User: What surface of bacterial deoxyribose-phosphate aldolase does this minibinder cover?

The target sequence is MVREQLGHEPGSGHDHSPSSCSTDEGDCGGCGPCSRKIIELGAARIGANGAELDPNLLRADLAQYIDHTLLKARVSREELKKLCSEAAQYCFASVCVNAANVAFCVRQLRGSGVPVCAVVGFPLGAMTPAAKAFETKEAVRAGACEIDMVLNIGAMKSRDYALVLEDIQQVVQAAKPALVKVILETAELTHEEKVIACSLSKVAQAAFVKTSTGFGSAGATEADVALMKAVVGDELEVKASGGVRTAADVDAMIQAGATRIGASASIAIVQGKKSAVKRGGRRAAGGY

The starting binder is MSTEKERLEKELRRFAKILGFDGNKLEIEALVSILKAMIKFGSVPEEYKEEILETIEELEKIS

Predicted complex (target, then binder):
Amino acid sequence: MVREQLGHEPGSGHDHSPSSCSTDEGDCGGCGPCSRKIIELGAARIGANGAELDPNLLRADLAQYIDHTLLKARVSREELKKLCSEAAQYCFASVCVNAANVAFCVRQLRGSGVPVCAVVGFPLGAMTPAAKAFETKEAVRAGACEIDMVLNIGAMKSRDYALVLEDIQQVVQAAKPALVKVILETAELTHEEKVIACSLSKVAQAAFVKTSTGFGSAGATEADVALMKAVVGDELEVKASGGVRTAADVDAMIQAGATRIGASASIAIVQGKKSAVKRGGRRAAGGY
Amino acid sequence: MSTEKERLEKELRRFAKILGFDGNKLEIEALVSILKAMIKFGSVPEEYKEEILETIEELEKIS
């Protein structure tokens, strides 16, 4: 039984209430390891915020995998507030937003234990390493615990792997101690390019390789997740994103090796609902 | 001894140039990681795999 935590402690010292991304156990000097600790606390958090569970949450077990995502250019503060409220209510792994929205989401999520993930170099990956590193520093300063960077796809196509490596390294260094996920944009890469991009991400000491921006020609596939997991082994984790909309989609990606999912249909997923009506096939990865 | 090291360094520089690397230590690590992954998961023709694996093994000894 978990009782509501909105009760109170009398105004005595409260020395273990760190902000959104750290713990007094000394494991989080910034945002890196705290997302794993928040996942471990997710089950306790469901009852701790006092919200009644949605009686339709047939797949609440999936909430811990989901980065609740809103990346449209036209997003409003009201929509971001709703995103953050939903993430706290359903105990999602994070919210995933554009870097300019990090500070607002951090404030909205204060006390919830839900970390903020920011995208950088998004969605094209065509920025310079220094520009991505600067965006990363700004997002981390604003309170991001995780950074999703986009691979320089053009450098991959040019076989300029030194530039690809440099680009990832500068973001990883700028993000410390926040976790970095490298978005490959797998729909734009050949089999060999996926293998190379995963290898470079591993050498650069990223924490994840991630399939897709959600703005490309297609999203996550089981085959790509399995390949990425095979290449990175136990050294990195895999995030599947783009076109992941149902609990069955999430199950397939976890089975293939993903430990994080980027989604906007997150509530429908944890409710166990089937996808929106399909009209002639699976939707392209143009949105989440 | 010296000739074998020279051969390995020449082979490394050849692969490094093909992949756009200048051959500093981290880029050698990246080259080795790429070659290992391409052997295991990529499209390397079988007749070349053993030679490449031997080259990788020697590069790891000197790096």

Advisor: It covers a mostly helical patch, with the target's Y161, A162 and L165 on one side and V195, I196, L200 and V203 along a neighbouring helix. All structures and outcomes here come from computational prediction, with nothing measured.

User: What does I34N do in the binder's second helix?

Advisor: I34 rests against the target's I196 and L200. The substitution is expected to hurt, and no reliable pose emerges. A polar amide probably suits these greasy neighbours poorly.

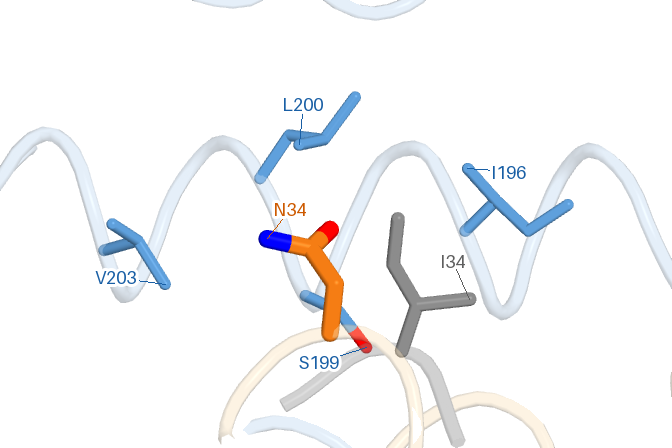
I34N overlaid on the earlier pose near I196, S199, L200 and V203, with the old side chain gray, the new one orange and target residues blue. Throughout, dashed lines are the polar contacts of just the one model drawn; the discussion ignores those that don't recur across predictions.

User: What about F21R with L26Q?

Advisor: Both are binder loop residues: F21 touches the target's Y161 and A162, and L26 touches L165, Q169 and V203. The pair is expected to make little difference, so the baseline stays. R21 finds no lasting partner and Q26 only grazes Q169. The binder's L19 leaves Y161 while its E11 reaches R159, which may offset the losses.

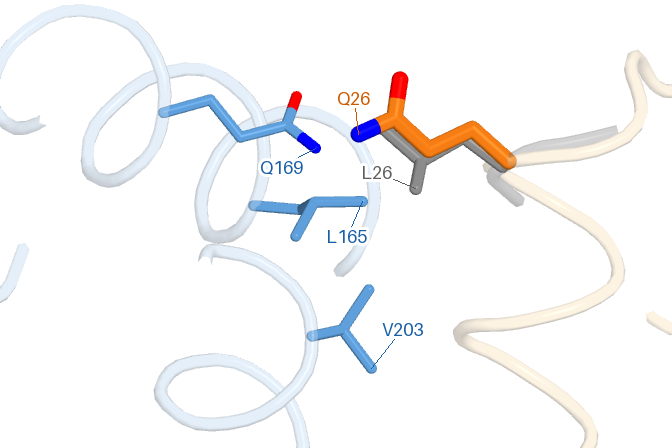
L26Q with the target's L165, Q169 and V203.

User: And F21E with A30R?

Advisor: F21 lies on Y161 and A162, while the binder's helical A30 brushes L165, L200 and V203. This candidate should hurt, and its placement is uncertain. Two charges beside a largely nonpolar surface may be costly, though neither is tested alone.

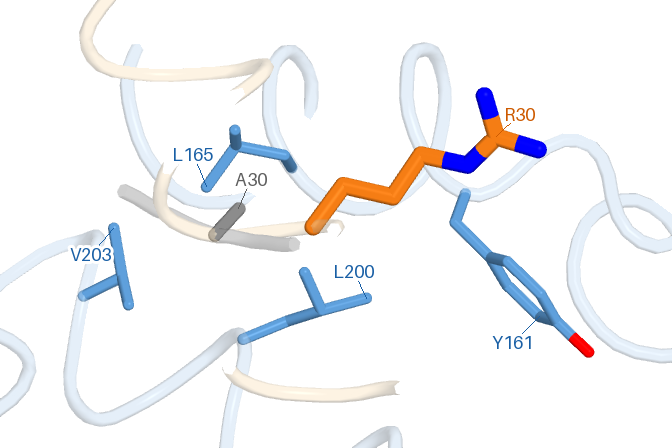
A30R overlaid on the earlier pose near Y161, L165, L200 and V203.

User: How does E47K fare?

Advisor: E47, in the binder's third helix, has no consistent target contact. The substitution is expected to help greatly, and becomes the baseline. K47 has no steady partner either, but the pose shifts: the binder's S33 hydrogen-bonds to S199 and its L26 reaches A162. Its L19 loses Y161, F21 loses A162, and M38 loses E192. The charge reversal may act indirectly, as no contact at position 47 explains the gain.

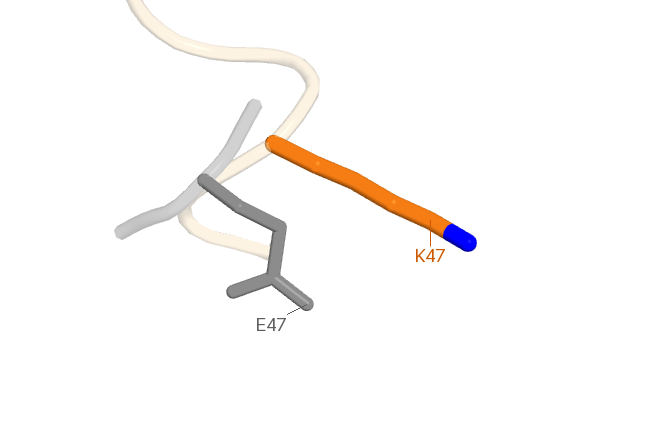
E47K, with no target residue close enough to draw.

User: What if F21W, K25F and A37W go in together?

Advisor: The binder's F21 sits on Y161, its loop residue K25 skims A162, and its helical A37 skims V195 and S199. These are expected to hurt badly, leaving no dependable pose. The bulky rings may crowd the interface, but no single one can be blamed.

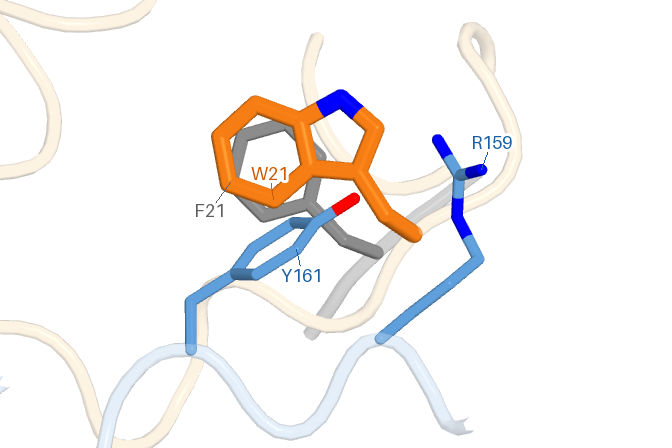
F21W beside the target's R159 and Y161.

User: What about F41V alone?

Advisor: F41, in the binder's second helix, nestles against V195, A230 and V231, and makes a backbone hydrogen bond to H191. Valine is expected to hurt severely. It keeps only V195, suggesting that a short side chain cannot span the hollow the ring fills.

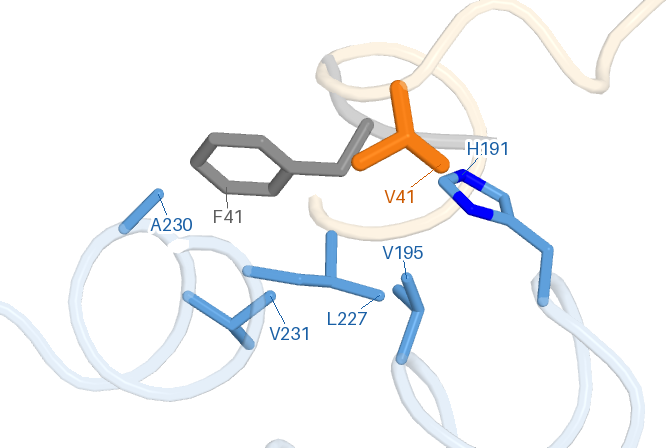
F41V with the target's H191, V195, L227, A230 and V231.

User: And L19P, A37V and F41Y?

Advisor: L19, in the binder's first helix, grazes R159; A37 lies lightly on V195 and S199; F41 fills that hollow. Together they should hurt a great deal, and the pose becomes unreliable. Proline could disrupt the helix, valine could crowd its neighbours, or tyrosine could bury a hydroxyl unfavourably.

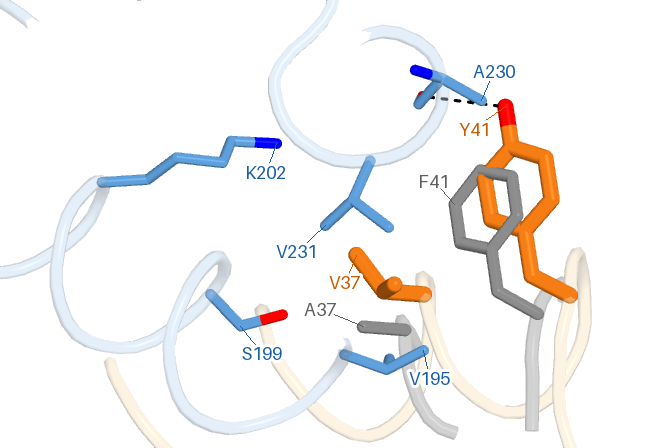
F41Y and A37V near V195, S199, K202, A230 and V231.

User: What happens with F21M, I34V and A37R?

Advisor: The binder's F21 touches Y161, I34 now touches Y161 and L200, and A37 remains by V195 and S199. The prediction is that this hurts heavily, with no convincing placement. Arginine may be too large and too near the target's positive K202, though the effects are inseparable.

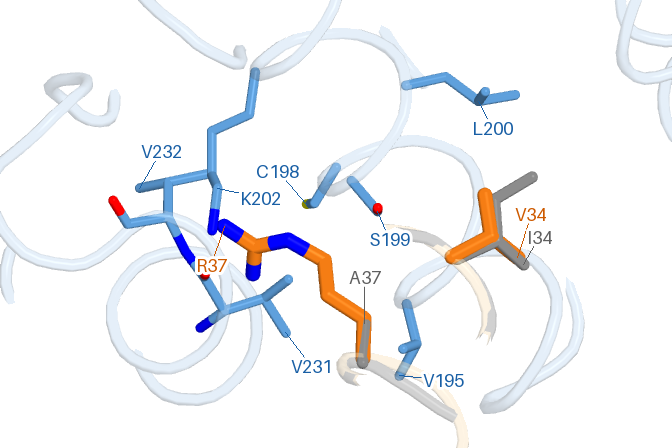
A37R and I34V overlaid on the earlier pose near V195, S199, L200, K202 and V231.

User: How about L19Y with A37L?

Advisor: L19 has just its light contact with R159, and A37 with V195 and S199. This candidate is expected to hurt markedly. Y19 still grazes R159, while L37 presses on S199 and V231. The binder's M38 gains E192 and V195, and the backbone hydrogen bond to S199 passes from S33 to I34, which loses Y161. Added bulk may be displacing the helix.

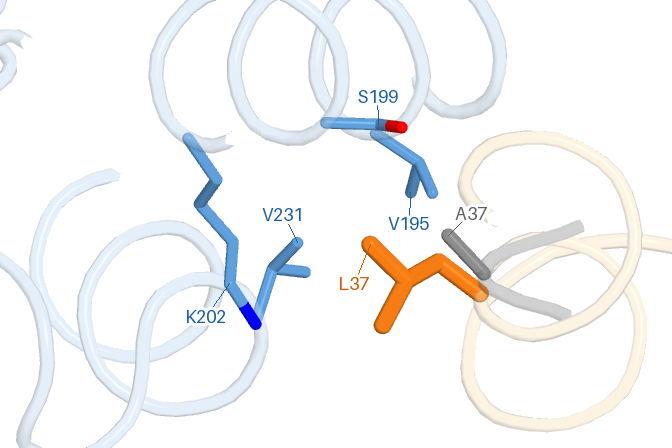
A37L with the target's V195, S199, K202 and V231.

User: What do E27Q and I34V do?

Advisor: The binder's loop residue E27 has no regular partner, and I34 leans on Y161 and L200. The pair is expected to help, and joins E47K in the baseline. Q27 just reaches Q169, and V34 sits on I196 and L200. Valine preserves the nonpolar fit and glutamine removes a charge; either could be responsible.

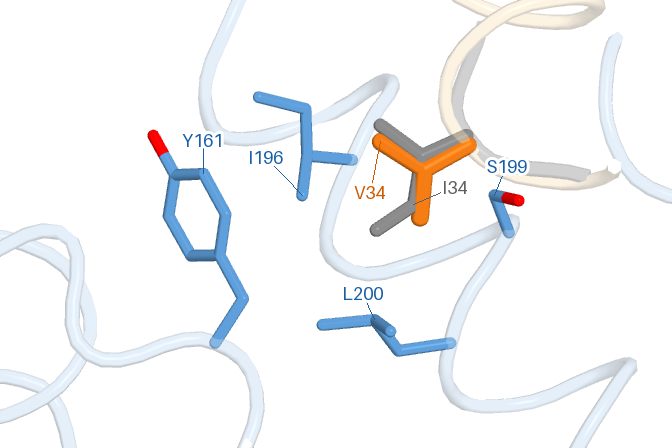
I34V with the target's Y161, I196, S199 and L200.

User: And A30S with A37M?

Advisor: The binder's A30 now rests on V203, and A37 still brushes V195 and S199. Expect these to hurt considerably. S30 only skims L165 and V203, while M37 pushes against S199 and V231. The binder's F41 gains L227 and S43 settles on E192, but L26 loses Y161. Bulk at 37 is again a suspect, as is polarity at 30.

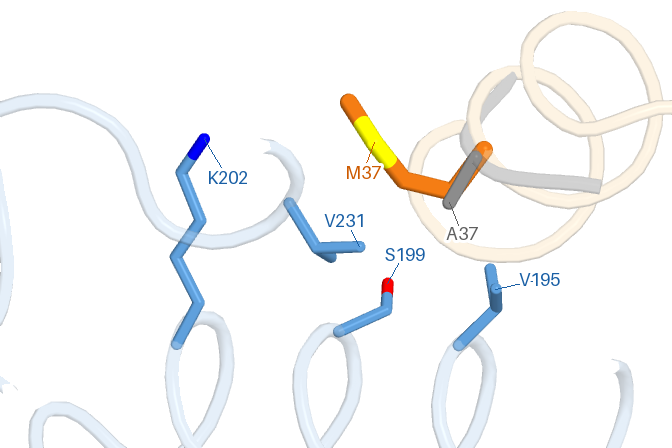
A37M with the target's V195, S199, K202 and V231.

User: What does S43F do?

Advisor: S43, in the loop after the binder's second helix, lightly touches E192. The substitution is expected to hurt sharply. F43 finds no stable contact, and backbone hydrogen bonds from the binder's L19 to R159 and F41 to H191 disappear. In this sequence, the ring apparently unsettles the pose.

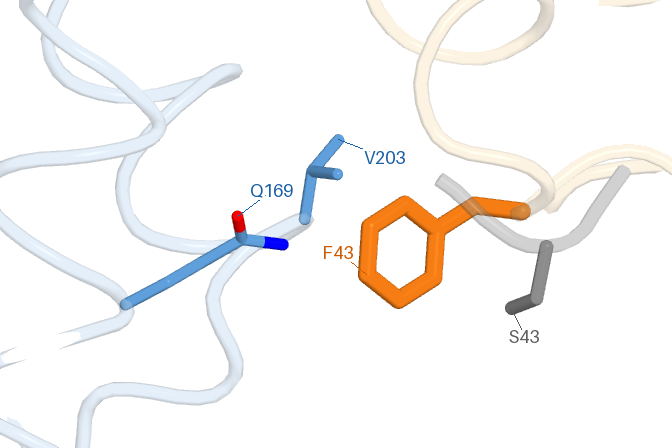
S43F with the old binder overlaid on the new pose, showing the target's Q169 and V203.

User: What about L26W with V34Y?

Advisor: The binder's L26 lies on Y161 and A162, and V34 on I196 and L200. These should hurt substantially, and no trustworthy pose results. Both sites may lack room for large rings.

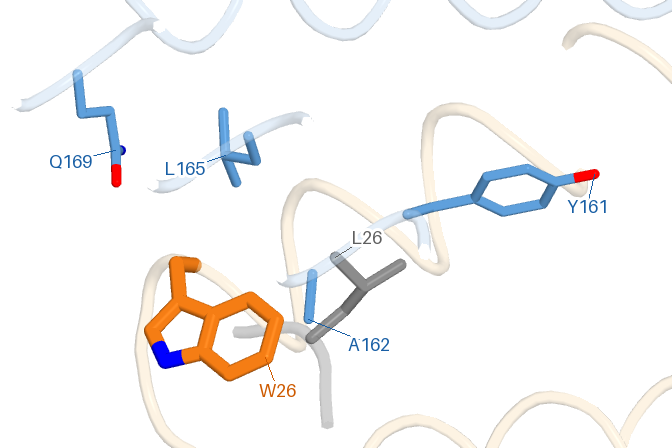
L26W overlaid on the earlier pose near Y161, A162, L165 and Q169.

User: And G23A, E29K and S43F together?

Advisor: The binder's loop residue G23 and helical E29 lack steady contacts, and S43 grazes E192. This combination is expected to help, and becomes the baseline. A23 stays clear, K29 brushes V203, and F43 now lies across H191, E192 and V195. The binder's Q27 gains L165 and a hydrogen bond to Q169, and F41 gains L227, although the same two backbone hydrogen bonds are lost. Since S43F alone is unfavourable, G23A, E29K or both may enable a pose that accommodates the ring.

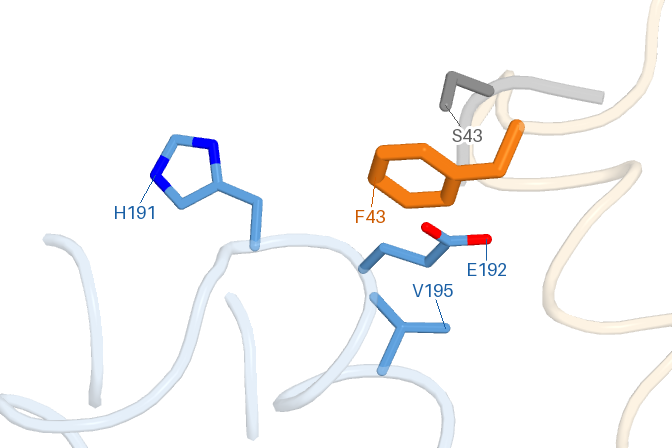
S43F with the target's H191, E192 and V195.

User: Which design is best overall?

Advisor: That candidate, carrying G23A, E27Q, E29K, I34V, S43F and E47K. It is predicted to bind far better than the start, with a confidently modelled interface.

Its sequence is MSTEKERLEKELRRFAKILGFDANKLQIKALVSVLKAMIKFGFVPEKYKEEILETIEELEKIS

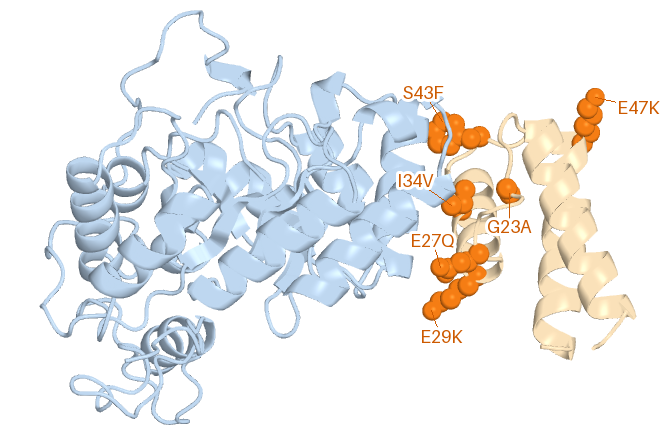
The final complex, with the target pale blue, the binder pale orange and side chains differing from the start as orange spheres.

User: So what does this target want from a binder?

Advisor: The predictions favor a nonpolar helix face: binder F41 against V195, L227, A230 and V231, a modest aliphatic residue at 34 against I196 and L200, M38 on I196, and small alanines at 30 and 37. Binder S33 and Q27 supply hydrogen bonds to S199 and Q169, and the backbone of G20 bonds to R159. F21 and L26 cover Y161, though replacing both changes little in the starting design.

Each favorable candidate removes a binder glutamate, but only E47K isolates that effect, and F43 is favored only alongside its companion substitutions. The predictions argue against asparagine at 34 and shrinking F41 to valine. Enlarging A37 also looks best avoided: every such candidate fares much worse, although each carries other changes.